The target was a bacterial DUF4313 domain-containing protein: MEEQKTLGYDWEFGHEELMLEVGAYTYGDRLYIGLCHMEEGRKESFADLTINLPYSPAEQNEAYIDTFAEKSKLNFIRKHKLGKVLPETGYSGYARYRKVAFDLDRLASFDQKGVEKYRKLHEPPKENKQKKRNRGEVR

The starting design was a 66-residue helical minibinder: QLTERGRELLEEFSEELKNYLDELKEMGEHEAKNKIMKILLKFMKKQGVKSREAMKLFKEFMRQNQ

The predicted pose of the binder on its target:
Amino acid sequence: MEEQKTLGYDWEFGHEELMLEVGAYTYGDRLYIGLCHMEEGRKESFADLTINLPYSPAEQNEAYIDTFAEKSKLNFIRKHKLGKVLPETGYSGYARYRKVAFDLDRLASFDQKGVEKYRKLHEPPKENKQKKRNRGEVR
Amino acid sequence: QLTERGRELLEEFSEELKNYLDELKEMGEHEAKNKIMKILLKFMKKQGVKSREAMKLFKEFMRQNQ
Repeated sequence: MEEQKTLGYDWEFGHEELMLEVGAYTYGDRLYIGLCHMEEGRKESFADLTINLPYSPAEQNEAYIDTFAEKSKLNFIRKHKLGKVLPETGYSGYARYRKVAFDLDRLASFDQKGVEKYRKLHEPPKENKQKKRNRGEVR
Repeated sequence: QLTERGRELLEEFSEELKNYLDELKEMGEHEAKNKIMKILLKFMKKQGVKSREAMKLFKEFMRQNQ
């Protein structure tokens, strides 16, 4: 049975050993990265690393960082080499959000299934292997 | 999920925040939110809140004040 690796997370209230959870936000299929831990035999969310800003630009591997505990989240991203903090900012109303270009291969080493599912979600539709039925299908 | 103590702490924080209303009203919205977050941080440290509970309290506060 594979065990999911943990990553050290440090903030003002102490140290945590957290697992990454990679997925997609329902609105816009944007990259989601969360932090979770085991509690009483179950995974329990600790915090979200990202926030969904669907009207701010983001490439497939990019996401905006939630402002709550932003310094510790950015330090965590840098410490574990999860991505590069970009100069661009995003907005929701008056709030400004830092943007990160994540290394999806690096993320996969911590949540292979999550990244695999995320990449498949963004994969262009493949041509039908049995082209016989699809010659008349244009939709 | 917050514990009962966590919910009580949020109620206490809400009451304490009333002491800052006049100051907060004179700030821009961004400044006020930043100030409120700093006050919450200080409150939780004073109460001896542990790491996982602190994150839960922050998340619940944000949910209630969207």

The site combined aromatic loop residues of the target (Trp11, Phe13, Phe68) with strands bearing Phe46, His37 and the acidic Glu16 and Glu44. The binder's second helix lay against the loops, while its third reached both loops and strands. Every structure and binding outcome below was computed; nothing was measured. Mutations always refer to the binder.

## Mutant 1

When Gln1 to Arg, Leu41 to Ala and Met44 to Trp were introduced, predicted binding weakened. Position 1 made no steady contact, and both second-helix positions still met target Phe13. Their altered sizes may have fitted that ring less well.

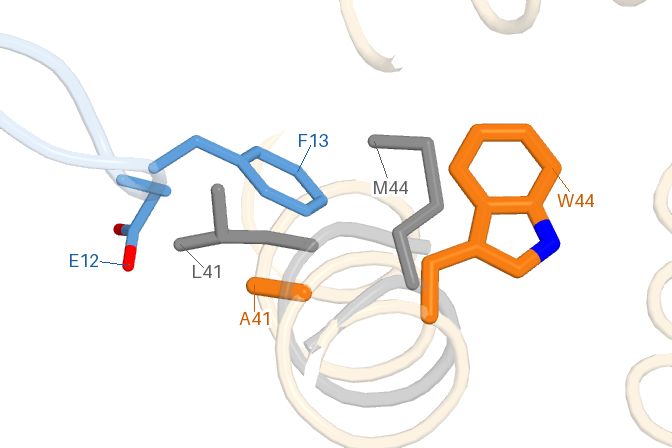
Leu41 to Ala and Met44 to Trp beside target Glu12 and Phe13, with old side chains gray, new ones orange and target residues blue. These views use one predicted model apiece and draw its polar contacts as dashes; the discussion ignores those that don't recur across predictions.

## Mutant 2

Against the running best, Arg52 to Lys, Phe58 to Ala and Lys59 to Ile gave a far worse prediction. No reliable pose emerged. These third-helix positions had engaged target Glu16, Trp11 and the Phe46 backbone, respectively, so several anchors were altered together.

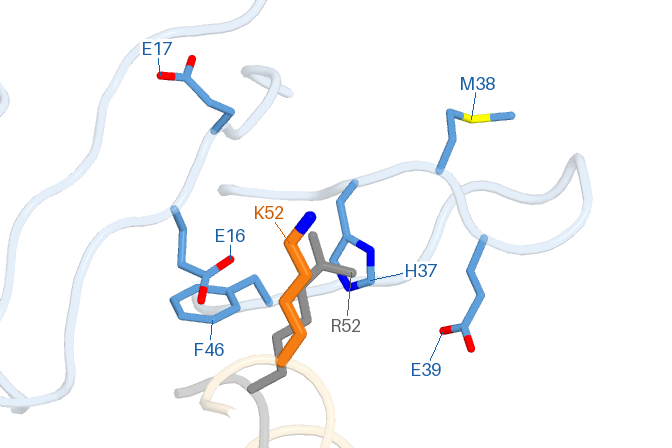
Arg52 to Lys near target Glu16, His37 and Phe46.

## Mutant 3

As for His30 to Arg, Met37 to Ser and Lys45 to Gln, modelled binding suffered. Arg30 left target Tyr94 for neighbouring residues, the short Ser37 only grazed target Phe68, and neutral Gln45 lost the salt bridge to target Glu12.

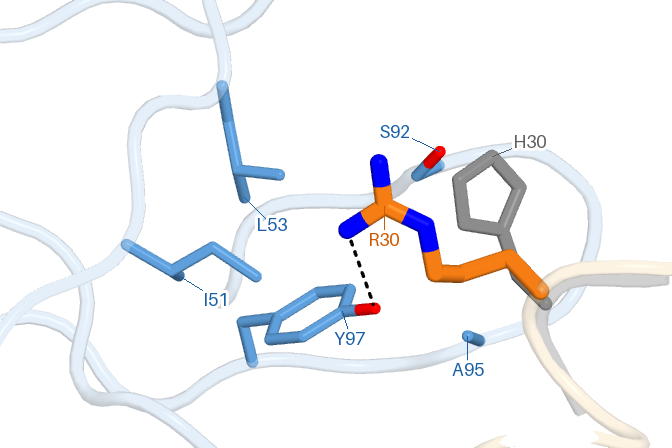
His30 to Arg near target Ser92, Ala95 and Tyr97.

## Mutant 4

Lys33 to Ser, Lys45 to Gln and Lys56 to Asn appeared to hurt predicted binding greatly. Packing against target Tyr94 vanished, as did salt bridges to target Glu12 and Glu44. Removing three positive charges probably suited this acidic surface poorly.

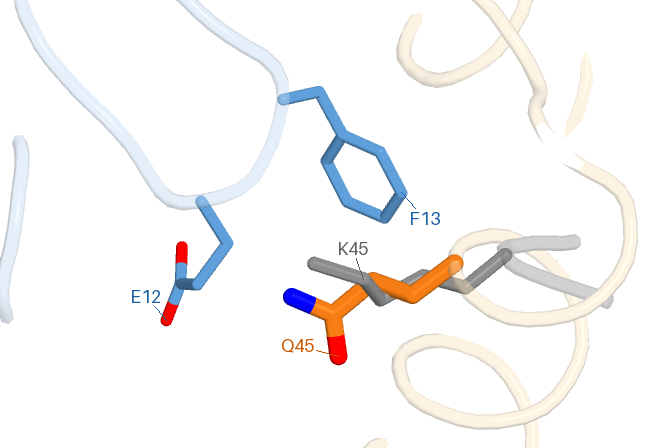
Lys45 to Gln beside target Glu12 and Phe13.

## Mutant 5

With Ala54 to Thr, Phe58 to Asn and Lys59 to Ser introduced, predicted binding fell sharply. The binder could not be placed confidently. Ala54 and Phe58 had both rested on target Trp11, whose ring polar replacements would plausibly cover less well.

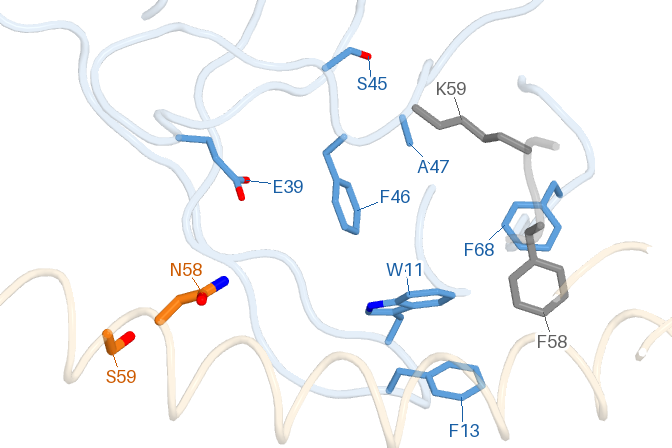
Lys59 to Ser and Phe58 to Asn near target Trp11, Phe46 and Phe68.

## Mutant 6

Relative to the running best, Glu29 to Phe, Met37 to Val and Arg52 to Leu were computed to be far worse. In a shifted pose, Phe29 made no steady contact and Val37 still met target Phe68. Leu52 preserved packing but lost the salt bridges to target Glu16 and Glu39 and the hydrogen bond to target His37, suggesting that bulk alone was insufficient.

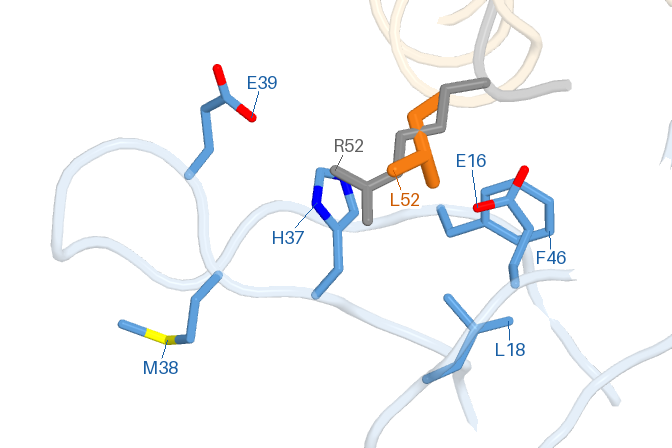
Arg52 to Leu near target Glu16, His37 and Glu39.

## Mutant 7

In the case of Lys33 to Trp, Ser51 to Tyr and Met55 to Phe, expected binding suffered severely. The pose was uncertain. Ser51 had hydrogen-bonded to target Trp11 and Glu16, and Met55 had nestled among target aromatics, where rigid rings may not have fitted.

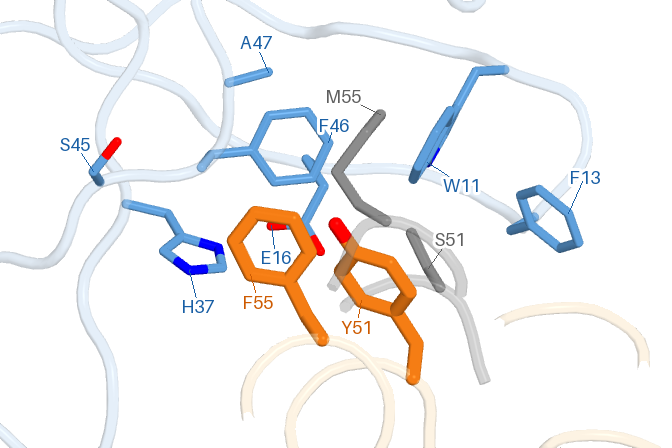
Ser51 to Tyr and Met55 to Phe near target Trp11, Glu16 and Phe46.

## Mutant 8

Glu29 to Asp, Leu41 to Met and Phe58 to Tyr seemed neutral for predicted binding and were not retained. Asp29 lacked steady contacts. Met41 additionally reached target Phe68, while Tyr58 lost target Trp11, changes that may have offset each other.

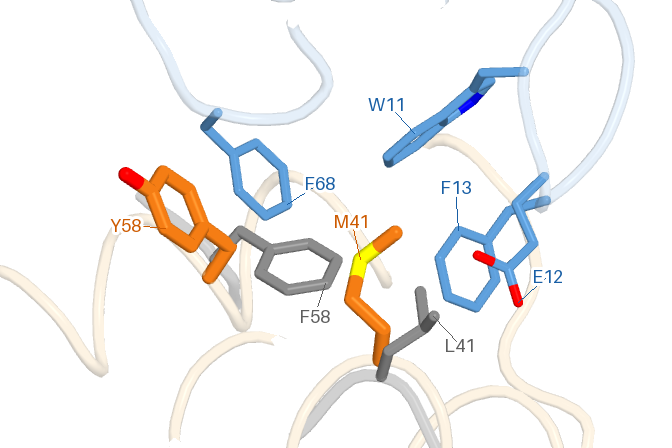
Leu41 to Met and Phe58 to Tyr near target Trp11, Phe13 and Phe68.

## Mutant 9

When His30 to Phe, Leu41 to Pro and Ala54 to Val were introduced, modelled binding weakened. Val54 gained target Phe68, but Phe30 could not hydrogen-bond to target Tyr94. Pro41 scarcely reached the target loops and may have distorted the second helix.

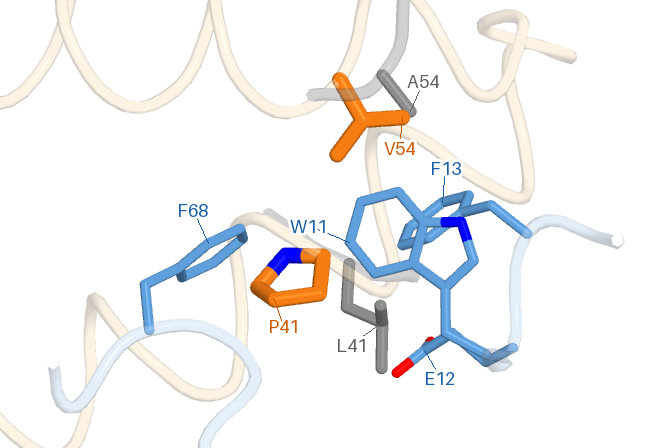
Ala54 to Val and Leu41 to Pro near target Trp11, Phe13 and Phe68.

## Mutant 10

Compared with the running best, Leu41 to Phe, Arg52 to Ile and Ala54 to Pro were predicted to be far worse. No dependable complex resulted. Isoleucine could not reproduce arginine's salt bridges, and proline probably strained the third helix where it had met target Trp11 and Phe13.

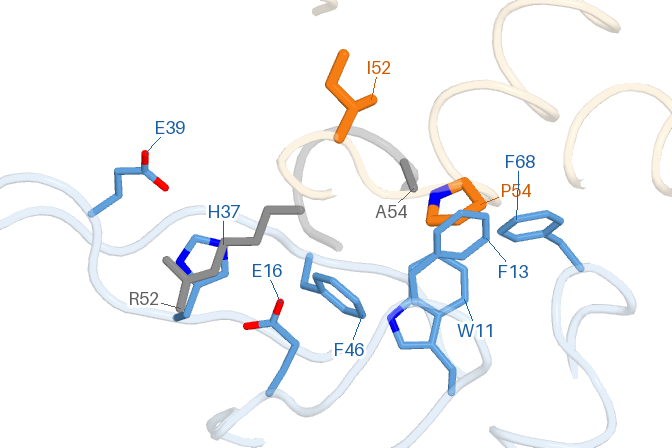
Arg52 to Ile and Ala54 to Pro near target Trp11, Phe13 and Glu16.

## Mutant 11

As for Glu15 to Lys, Leu40 to Phe and Met55 to Arg, computed binding suffered greatly. Positions 15 and 40 made no steady contacts. The pose shifted, and Arg55 hydrogen-bonded to target Phe46 but lost target Trp11, Ala47 and Phe68, suggesting that this hydrophobic patch disfavoured charge.

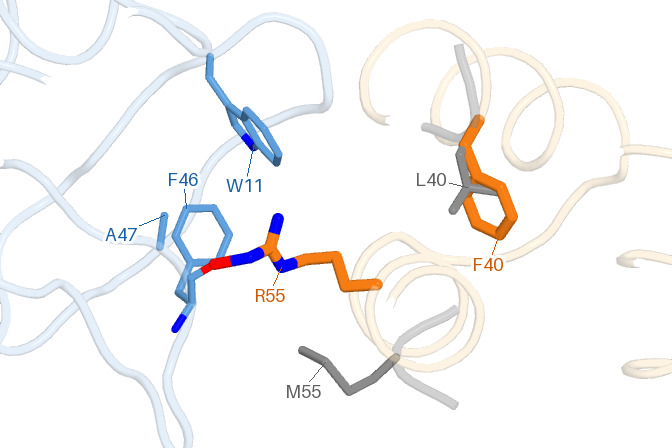
Met55 to Arg and Leu40 to Phe, with target Trp11, Phe46 and Ala47.

## Mutant 12

Gln1 to Tyr, Lys33 to Leu and Arg52 to Ala appeared very damaging to predicted binding. The binder's placement was unreliable, but alanine lacked the reach and charge with which Arg52 had engaged the target strands.

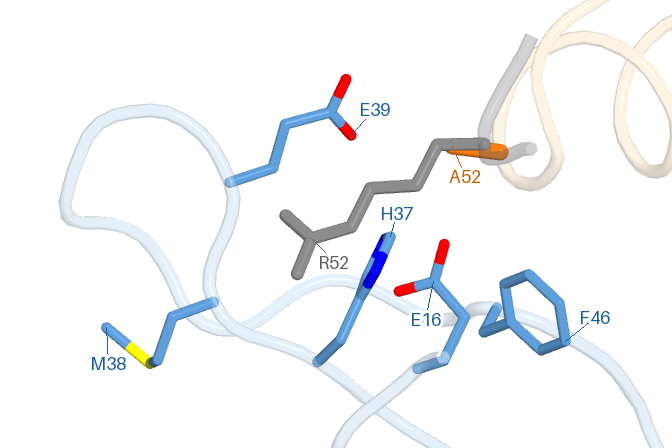
Arg52 to Ala near target Glu16, His37 and Phe46.

## Mutant 13

Once His30 to Leu, Ser51 to Asp and Phe58 to Tyr were introduced, expected binding dropped steeply. No convincing pose remained. Tyr58 had been tolerated in mutant 8, so suspicion fell on Leu30, which lacked histidine's hydrogen-bonding ring, and Asp51, which may have repelled target Glu16.

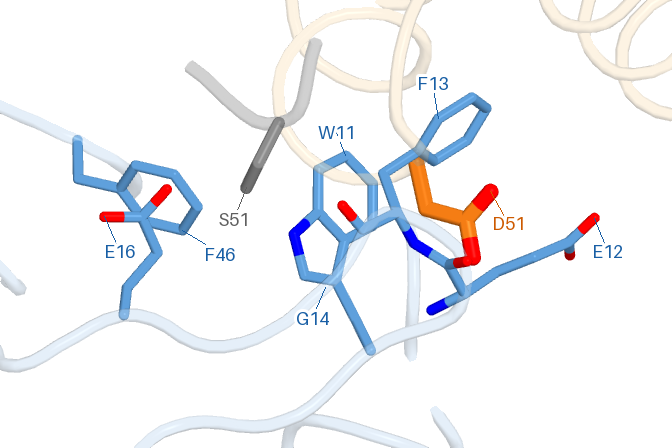
Ser51 to Asp near target Trp11, Phe13 and Glu16.

## Mutant 14

Against the running best, Glu29 to Asp, Arg52 to Trp and Lys59 to Leu gave a far worse prediction. The pose was again uncertain. Two positive side chains beside the acidic target strands had become hydrophobic, probably eroding charge complementarity.

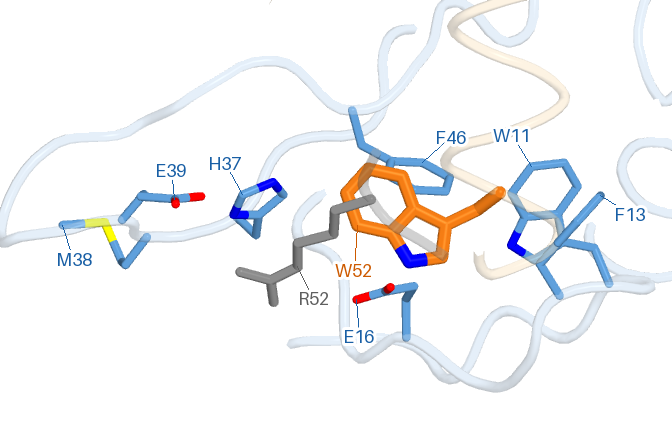
Arg52 to Trp near target Glu16, His37 and Glu39.

## Mutant 15

In the case of Met37 to Gln, Leu41 to Met and Lys59 to Arg, predicted binding improved, and all three were carried forward. Gln37 kept target Phe68, while Met41 exchanged target Glu12 for Trp11. Arg59 retained the hydrogen bond to the target Phe46 backbone, adding another to target Ser45 and a salt bridge to target Glu44, as its branched guanidinium group allowed.

The pose also shifted, bringing binder Asn34 to target Thr67 and binder Lys38 to target Glu12, while binder Met44 and Lys45 left target Phe13. No single mutation could be credited.

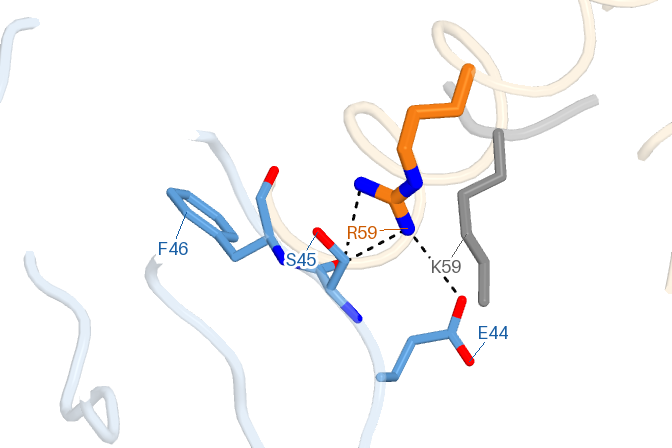
Lys59 to Arg beside target Glu44, Ser45 and Phe46.

## Mutant 16

Relative to the new running best, His30 to Gln, Asn34 to Asp and Lys38 to Leu were computed to be worse. Gln30 traded packing on target Tyr97 for a hydrogen bond to the target Arg96 backbone. In the shifted pose, position 34 lost target Thr67 and Phe68, and position 38 lost target Glu12 and Phe13, apparently loosening this stretch of the second helix.

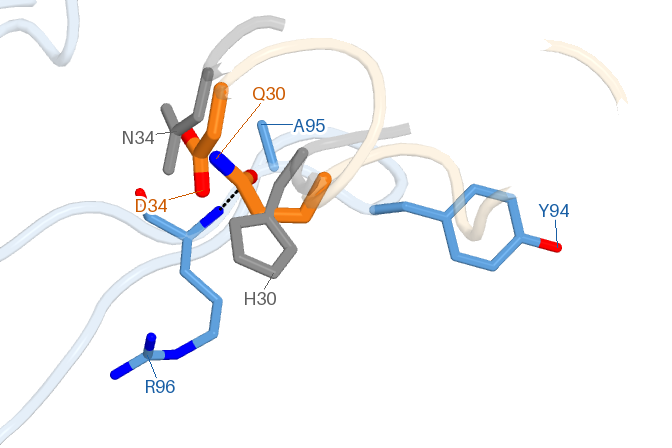
His30 to Gln and Asn34 to Asp, with target Tyr94, Ala95 and Arg96.

## Mutant 17

As for Lys42 to Leu, Ser51 to His and Arg52 to Ser, modelled binding suffered severely. The binder adopted a different pose, with position 42 moving from target Phe13 to Phe46. Positions 51 and 52 lost all steady contacts, consistent with their having anchored the third helix.

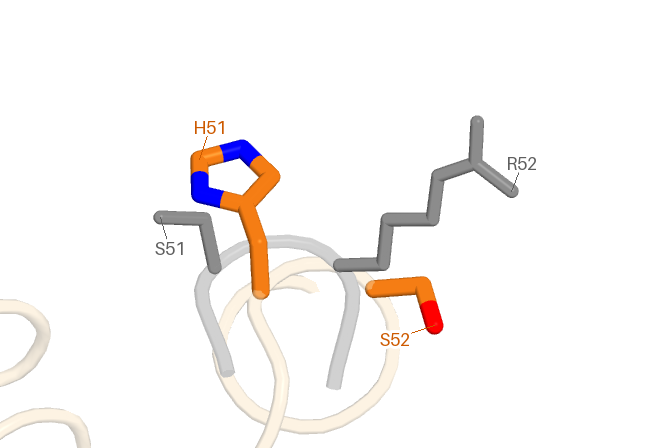
Arg52 to Ser and Ser51 to His, with no target residue near enough to be drawn.

## Mutant 18

Binder Glu16 to Tyr, Asn34 to Asp and Lys38 to Leu helped predicted binding, and all were retained. Asp34 kept the hydrogen bond to target Thr67 and packed against it and target Phe68. Leu38 lost the salt bridge but stayed on target Phe13, and binder His30 gained a hydrogen bond to target Tyr97.

Mutant 16 had shared Asp34 and Leu38, so the difference lay in keeping His30, adding Tyr16, or both. Tyr16, on the first helix, made no steady target contact that could explain a contribution.

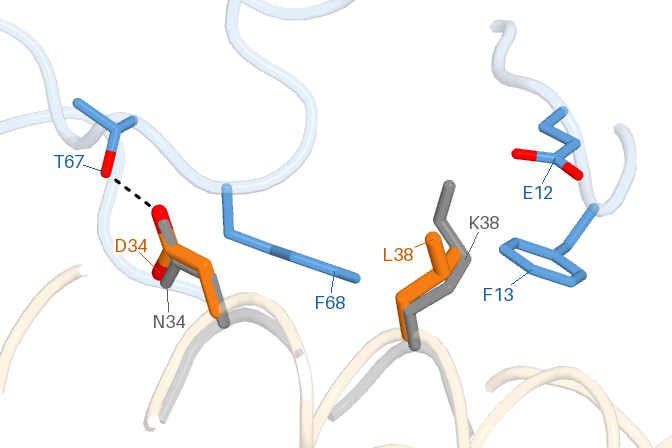
Lys38 to Leu and Asn34 to Asp near target Glu12, Phe13, Thr67 and Phe68.

## The resulting interface

Mutant 18 was the best design overall, with a confidently modelled interface and far better predicted binding than the start: QLTERGRELLEEFSEYLKNYLDELKEMGEHEAKDKIQLILMKFMKKQGVKSREAMKLFREFMRQNQ

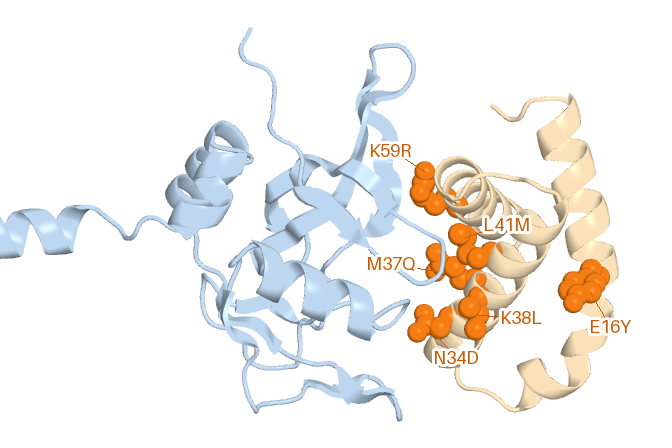
The final complex, with the target pale blue, the binder pale orange and side chains differing from the start as orange spheres.

The predictions favoured two arginines on the binder's third helix: Arg52 against target Glu16, His37 and Phe46, and Arg59 against target Glu44 and the adjoining backbone. They also favoured a small hydrogen-bonding Ser51 and a flexible, hydrophobic Met55. On the second helix, Gln37, Leu38, Met41 and Lys42 together covered target Phe68, Phe13 and Trp11, while polar His30 and Asp34 hydrogen-bonded to target Tyr97 and Thr67.

Every mutant replacing Arg52, even with lysine, fared far worse. The predictions also disfavoured bulky or charged replacements at binder positions 51 and 55, non-aromatic residues at 58, helical prolines, and removing several lysines facing the acidic surface. Because mutations came in threes, these individual preferences remained inferences.